# Antibody contacts on fluoroacetyl-CoA thioesterase

Target, fluoroacetyl-CoA thioesterase from Eubacteriales (residues unprefixed): MDFGIKEGIKNTMEFTVTHADTADAAGNKGINVLASPVMICWIEQTCLKAVLPLLPEGYDTVGTSFNFLHLAATPVGQKVRVEAELTEVVKGKMLTFEVKVYDEKGKICKGTHGRAVVNREQFFGNL

Starting antibody Fv (heavy chain H:, light chain L:, each numbered sequentially): VH: EVKLEESGGGLVQPGRSMKLSCVASGFTFSKRYMNWVRQSPEKGLEWIAQIRTKSMDYETYYSDSVKGRFTISRDDSKSSVYLQMKNLRSEDMGIYYCTWRGERILNWGQGTSVTVSS VL: DVVMTQTPLSLPVSLGDQASISCRSSQSLEAFEGIDLLHWYLQKPGQSPKLLIHRASDRASGVPDRFSGSGSGTDFTLKISRVEAEDLGVYFCSQGVQFPPTFGGGTKLELK

Here is the predicted structure of the unmutated complex.
């Protein structure tokens, strides 16, 4: 199935760290900086929204791999920018993104993220 | 048309150094991870090194057999990838290919021969 | 690393014979539902490897239909229905599932 998803597609999203986004809020008490799981969620959103508009009704993407280094801590109140680029597409279905994340001081994360295009009815019907 | 042209091979004595070059065309070089793969009679095809893109800080990876002795590098303005080989051993003898990956498939150059002989 | 085991190492044939080459991997090459990242290359004498089959069964552009690939998971087969002189050389399988790429030991298709 080919929906015109091609290498070179980019997306950028910006987030502001709130207390709910911190490691403290996630159970690591007293650690008031952006939690890695929250940053990964923002990476997923950025990659998903890069390709979702190209998908017909009834289709979506699901995450398949995560390979990131979280390189620096970011305090509450700072802006975080997630940059994603689609760098590899296999059979119009397996998608690989290069990802970089910045806070106000510089790069805080780099890595790759995989997603697969699925038909929602078929995907949930096979659960 | 995709084209990869390796050069810089030849005869070299054990313990010496050699630098291989590869010039690429027919694709967006700066957006591709580049690799070296070597072929020897004893080990067949063996991945040696990878260098990633500028967006990935030109990160490099090496097989254990060459780590510490070989250095991969690239020049995006020249669409070129290099392999600096130091302290060459007889086991490094073979044909060296530069490659790149699209859709999880390797695209190969023509290769350059490295002969290590005393 | 994923270990690729290829048999036979040498396959002597007469022109017109059917040929069959096996590739086995140490772990599944299924990347996602129905996509097996197993590739076949042919290296003709004096040449570099050239893509022959990708994703287990998909012929590369310009590859004759006498070449076919099959299999899934860990066991894959390349078949040549009628060997021609231009098919002689060394065949390699390779996996694209896990970094670094790894290769089978090769099968030399040669005349008896």
């Amino acid at each position: 199935m080919d929906f015109g998803i091609k290498e070179g597609i980019k997306n950028t999203m910006e987030f502001t760290v709130t207390h709910a986004d911190t490691a403290d809020a996630a159970g690591n008490k007293g650690i008031n900086v952006l939690a890695s799981p929250v940053m990964i969620c923002w990476i997923e959103q950025t990659c998903l929204k890069a390709v979702l508009p190209l998908l017909p009704e009834g289709y979506d993407t699901v995450g398949t791999s995560f390979n990131f280094l979280h390189l620096a801590a970011t305090p509450v109140g700072q802006k975080v920018r997630v940059e994603a680029e689609l760098t590899e597409v296999v059979k119009g279905k397996m998608l690989t993104f290069e990802v970089k994340v910045y806070d106000e001081k510089g790069k805080i994360c780099k890595g790759t993220h995989g997603r697969a295009v699925v038909n929602r009815e078929q995907f949930f019907g096979n659960l | 048309e995709v084209k990869l042209e390796e050069s810089g091979g030849g005869l070299v004595q054990p313990g010496r150094s050699m630098k291989l070059s590869c010039v690429a065309s027919g694709f967006t070089f700066s957006k591709r991870y580049m690799n070296w793969v070597r072929q020897s009679p004893e080990k067949g095809l063996e991945w040696i090194a990878q260098i990633r893109t500028k967006s990935m800080d030109y990160e490099t990876y090496y097989s254990d057999s060459v780590k510490g002795r070989f250095t991969i590098s690239r020049d995006d303005s020249k669409s070129s990838v290099y392999l600096q080989m130091k302290n060459l051993r007889s086991e490094d003898m073979g044909i060296y290919y530069c490659t790149w990956r699209g859709e999880r498939i390797l695209n190969w150059g023509q290769g350059t021969s490295v002969t290590v002989s005393s | 690393d994923v270990v690729m085991t290829q048999t036979p190492l040498s396959l002597p044939v007469s022109l017109g014979d059917q040929a069959s080459i096996s590739c086995r991997s140490s772990q599944s090459l299924e990347a996602f539902e129905g996509i097996d990242l197993l590739h076949w290359y042919l290296q003709k004498p004096g040449q570099s490897p050239k893509l022959l089959i990708h994703r287990a069964s998909d012929r590369a552009s310009g590859v004759p239909d006498r070449f076919s690939g099959s299999g899934s998971g860990t066991d894959f087969t390349l078949k040549i229905s009628r060997v021609e002189a231009e098919d002689l050389g060394v065949y390699f399988c390779s996996q694209g599932v896990q970094f670094p790429p790894t290769f089978g030991g090769g099968t030399k298709l040669e005349l008896k």

All structures and binding effects here are predictions, not laboratory observations.

## Heavy chain at E98

Round 1 makes H:T53N in CDR-H2, where threonine only grazes the target's E98. The variant outperforms the start in silico and is kept. Asparagine hydrogen-bonds to E98, probably because its amide reaches farther, and H:D57 gains close contact with K110.

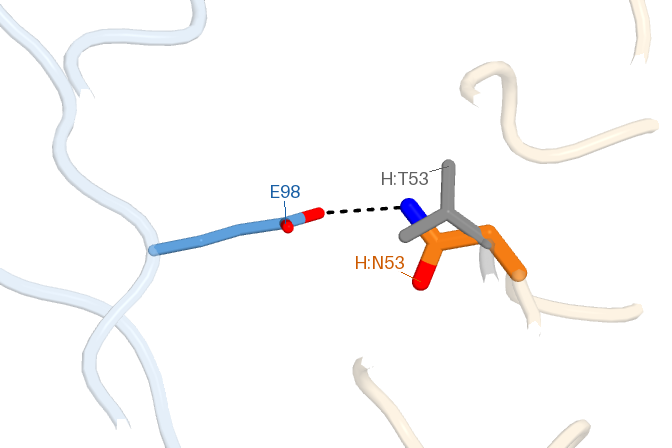
H:T53N beside E98, with the old side chain gray, the new one orange and the target blue. Here and below, any dashes link polar atoms that lie close in one sampled model; a bond that most other predictions lack is treated as absent in the text.

## Around K91 and M94

Round 2 tries L:I35R in CDR-L1, replacing an isoleucine nestled against K91, K93 and M94. It underperforms the best design so far by a wide margin in silico, with no reliable binding pose. Arginine plausibly spoils the nonpolar fit and repels the two lysines.

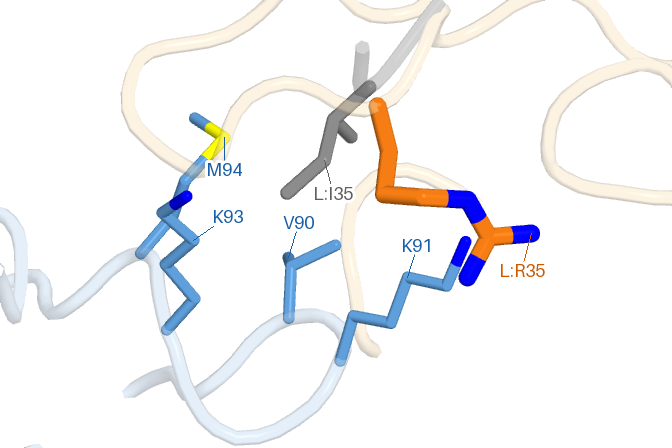
L:I35R, overlaid on the earlier pose, near V90, K91, K93 and M94.

Round 3 pairs L:I35E, at the same site, with H:E103D in CDR-H3, where glutamate brushes E88, V89 and V90. The pair greatly underperforms in silico and finds no dependable pose. The mutations cannot be separated, but poor results with both charges suggest that L:35 needs a hydrophobic side chain.

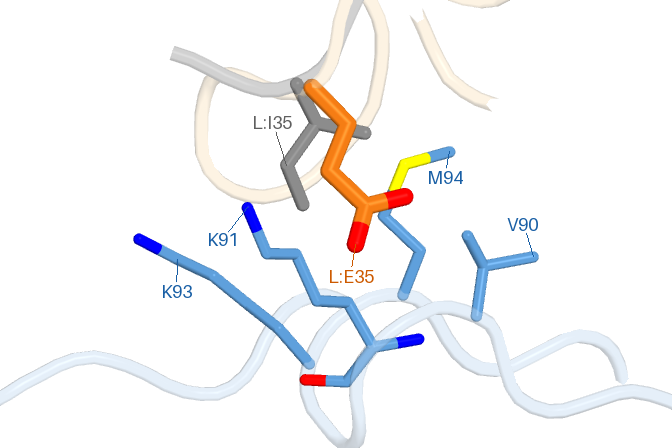
L:I35E, overlaid on the earlier pose, near V90, K91, K93 and M94.

In round 4, L:D58A trims a CDR-L2 aspartate that hardly reaches K91. Predicted performance is about level, and the mutation is not kept. Alanine makes no lasting contact, while H:E103 gains a backbone hydrogen bond to E88. The aspartate apparently contributes little at this stage.

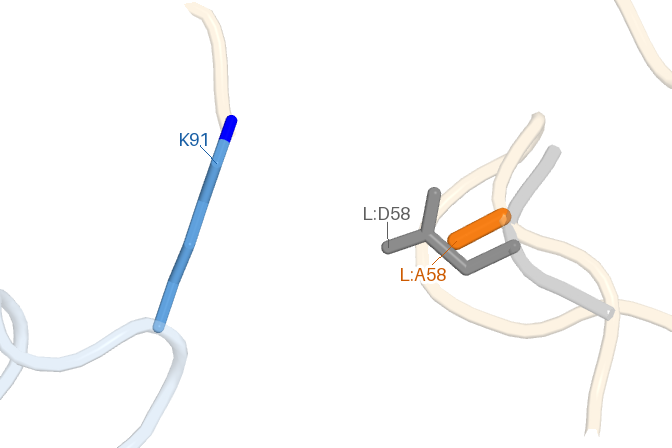
L:D58A near K91.

## From the E98 strand to the M94 patch

Round 5 combines H:N53V with H:D57Y in CDR-H2. The asparagine hydrogen-bonds to E98, and the aspartate forms salt bridges with K107 and K110. In silico, the variant badly underperforms the best design so far, and its placement is uncertain. Valine lacks a hydrogen-bonding side chain and tyrosine lacks the charge, so either could be responsible.

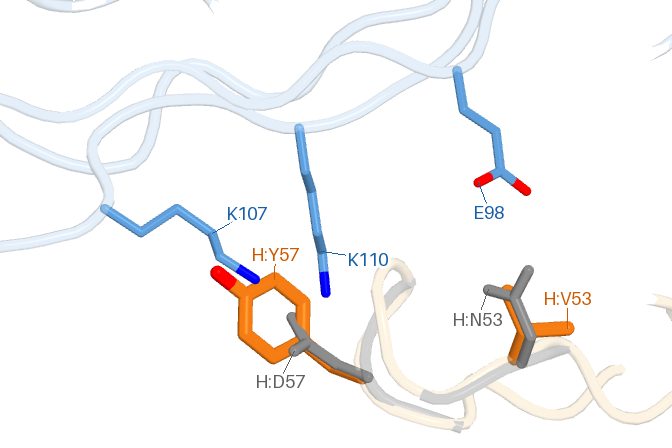
H:D57Y and H:N53V, overlaid on the earlier pose, with E98, K107 and K110.

Round 6 introduces H:Y33N and H:E103N. The CDR-H1 tyrosine rests against E98 and hydrogen-bonds to it, while the glutamate skims E88, V89 and V90. This combination also underperforms heavily in silico, without a trustworthy pose. Losing the ring may matter, although the second change clouds that reading.

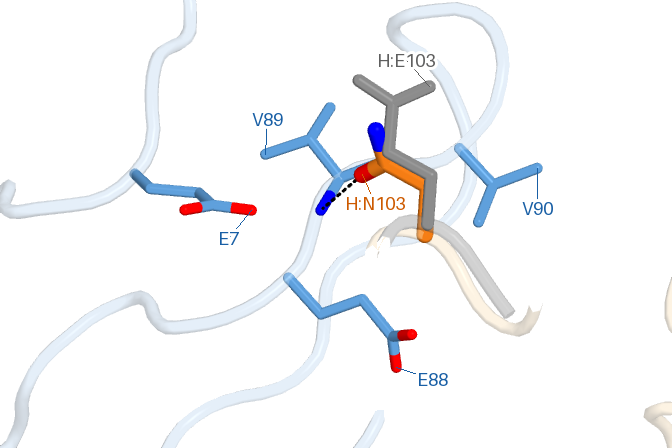
H:E103N near E7, E88, V89 and V90.

Round 7 applies H:N53T, reverting the asparagine bonded to E98, together with L:F32E. That CDR-L1 phenylalanine lies against T64, K93, M94, A116 and V118. The variant underperforms severely in silico, and no pose is convincing. Since the starting design docks with H:T53, the likelier cause is the charge replacing a ring on this largely nonpolar patch.

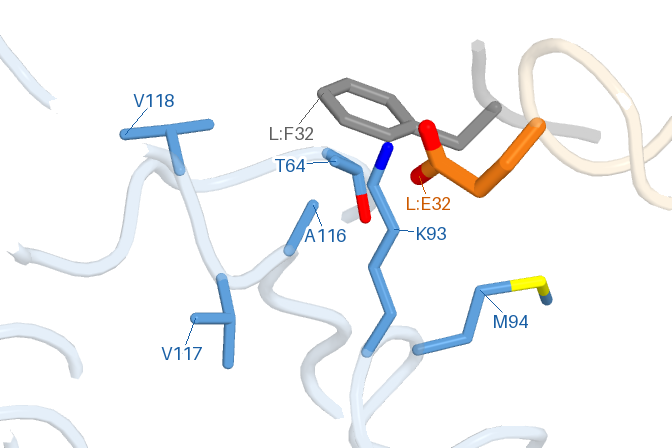
L:F32E among T64, K93, M94, A116, V117 and V118.

## Charged contacts at E88, K91 and K110

Round 8 brings H:R101H and L:R55F. The CDR-H3 arginine forms a salt bridge with E88, whereas the CDR-L2 arginine presses against the like-charged K91. Together the mutations outperform the best design so far in silico, and both carry forward. Histidine retains only a glancing contact with E88, phenylalanine settles against V90 and K91, and L:D58 now forms a salt bridge with K91. Relieved repulsion and better nonpolar contact may explain the gain, though neither mutation is tested alone.

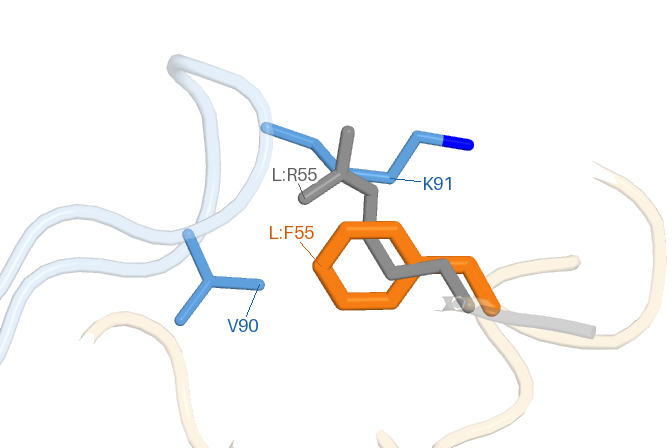
L:R55F beside V90 and K91.

Round 9 makes H:D57N, at the aspartate that bridges K107 and K110. Despite its similar shape, asparagine underperforms by a large margin in silico. It makes only a hydrogen bond to K107. This single substitution points to the negative charge as essential between these lysines, which would also fit round 5.

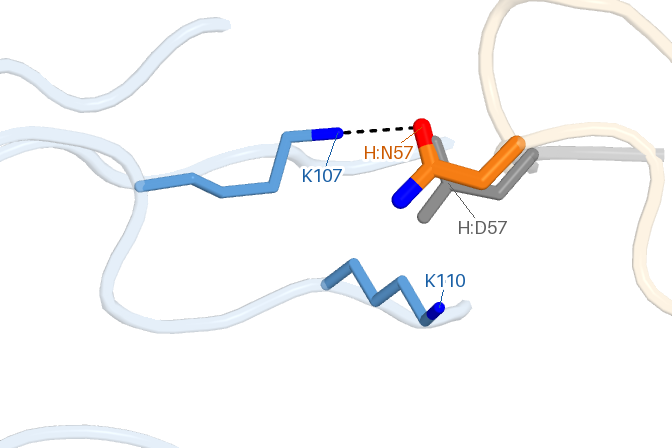
H:D57N with K107 and K110.

Round 10 joins H:E59D in CDR-H2 to H:G102P in CDR-H3. The glutamate lies along K110 and forms a salt bridge with it, while the glycine has no regular target contact. The pair outperforms the best design so far in silico and is adopted. Aspartate keeps the salt bridge with less surface contact, proline stays off the target, and H:E103 gains a hydrogen bond to the K91 backbone. Proline may steady the loop, but the credit cannot be divided.

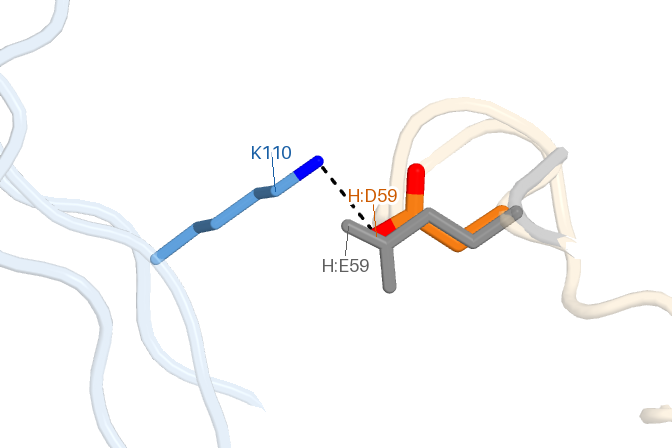
H:E59D beside K110.

## The E98 cluster and its neighbors

Round 11 tests H:Y33H, at the tyrosine on E98, with H:E103L, at the glutamate now touching V90 and bonding to the K91 backbone. In silico, the result underperforms the best design so far. Histidine preserves the hydrogen bond to E98 but not the snug contact, and leucine makes no persistent contact. H:S55 trades E98 for K100 and K107, H:M56 shifts from G111 to K110, and H:R104 loses its salt bridge with E88. The cost may come from this wider rearrangement.

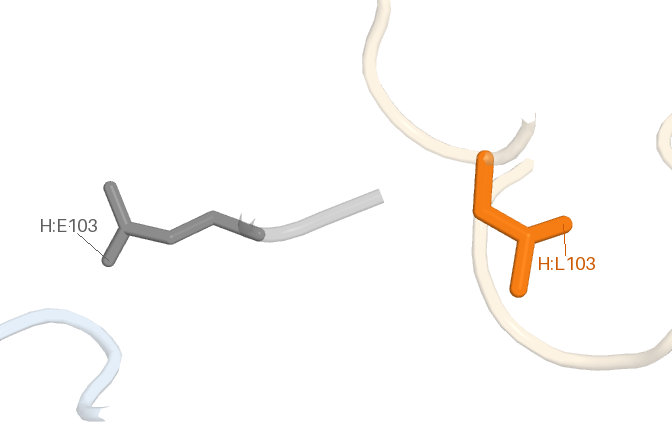
H:E103L, with the old binder overlaid on the new pose and no target residue close enough to draw.

Round 12 changes two residues that hydrogen-bond to E98, through H:Y33G and H:N53R. The variant underperforms in silico. Arginine forms salt bridges with E85 and E98, but glycine offers no contact and H:K31 loses its own bridge to E85. The new ion pairs apparently do not repay those losses.

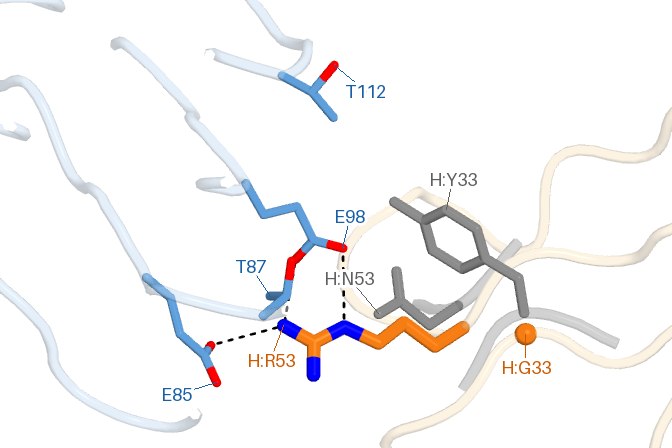
H:N53R and H:Y33G with E85, T87, E98 and T112.

## The edge of the M94 patch

Round 13 makes L:A31G, removing a CDR-L1 methyl group that sits against M94. The variant roughly matches the best design so far in silico and is set aside. Glycine only skims M94, so the methyl seems to add little.

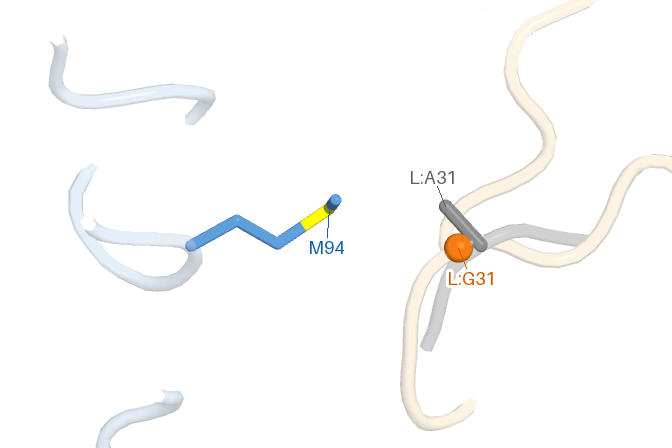
L:A31G near M94.

## Heavy chain at E7 and E98

Round 14 combines H:R32F in CDR-H1 with H:M56S in CDR-H2. The arginine forms a salt bridge with E7, and the methionine covers E98 and G111. These mutations underperform in silico. Phenylalanine touches E7 without pairing its charge, and serine contacts and hydrogen-bonds to E98. H:N53 and H:S55 both lose their bonds to E98, and H:K31 loses E85. New links from H:S55 to E85 and from H:D57 to K100 seem insufficient to offset the disruption.

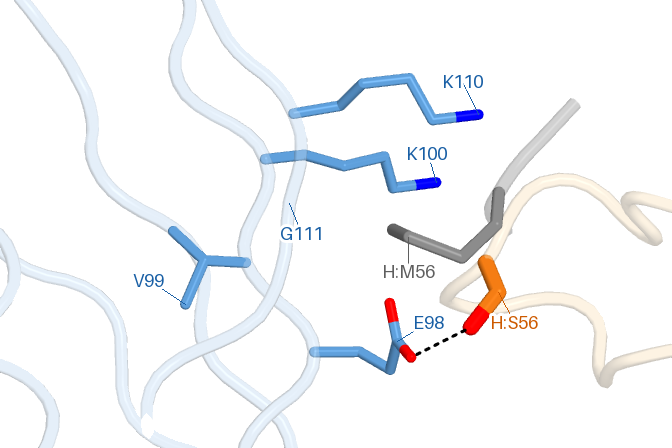
H:M56S with E98, V99, K100, K110 and G111.

Round 15 tries H:Y33W, enlarging the ring that rests on and bonds to E98. In silico it performs about the same as the best design so far, so tyrosine stays. Tryptophan keeps both interactions and also reaches T112, suggesting that either large, hydrogen-bonding aromatic suits this site.

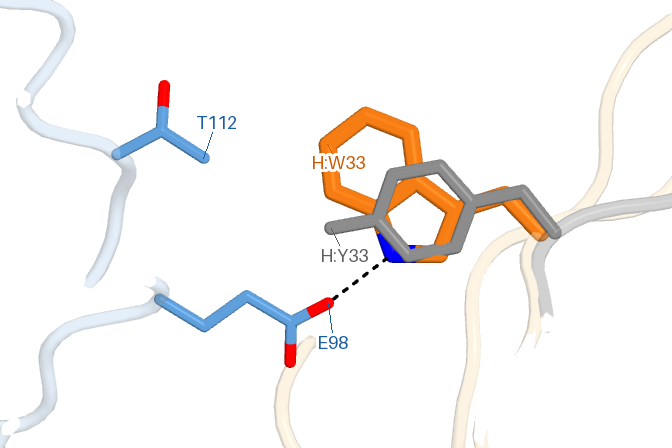
H:Y33W with E98 and T112.

## What the target favors

The best design overall comes from round 10 and carries H:T53N, H:E59D, H:R101H, H:G102P and L:R55F. It far outperforms the start in silico, with a confidently predicted interface.

Final sequence: VH: EVKLEESGGGLVQPGRSMKLSCVASGFTFSKRYMNWVRQSPEKGLEWIAQIRNKSMDYDTYYSDSVKGRFTISRDDSKSSVYLQMKNLRSEDMGIYYCTWHPERILNWGQGTSVTVSS VL: DVVMTQTPLSLPVSLGDQASISCRSSQSLEAFEGIDLLHWYLQKPGQSPKLLIHFASDRASGVPDRFSGSGSGTDFTLKISRVEAEDLGVYFCSQGVQFPPTFGGGTKLELK

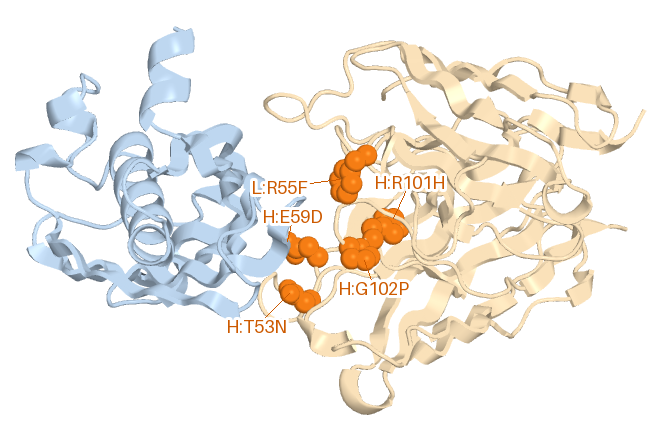
The final complex, with the target pale blue, the binder pale orange and side chains that differ from the start as orange spheres.

The predictions favor hydrogen-bond donors around E98: tyrosine or tryptophan at H:33, asparagine at H:53 and serine at H:55, with H:M56 alongside. K107 and K110 call for negative charge, above all at H:D57, supported by H:D59. The modelled interface also pairs H:K31 with E85, H:R32 with E7 and H:R104 with E88, while H:E103 bonds to the K91 backbone.

On the light chain, the predictions favor hydrophobic L:F32 and L:I35 around M94, and L:F55 against V90 and K91. Acidic L:E33 and L:D58 meet the charges of K93 and K91, while L:31 tolerates glycine. The changes to avoid, on this computed evidence, are placing a charge at L:32 or L:35, neutralizing H:D57 and, less certainly because those mutations come in pairs, shrinking H:33 or replacing H:E103.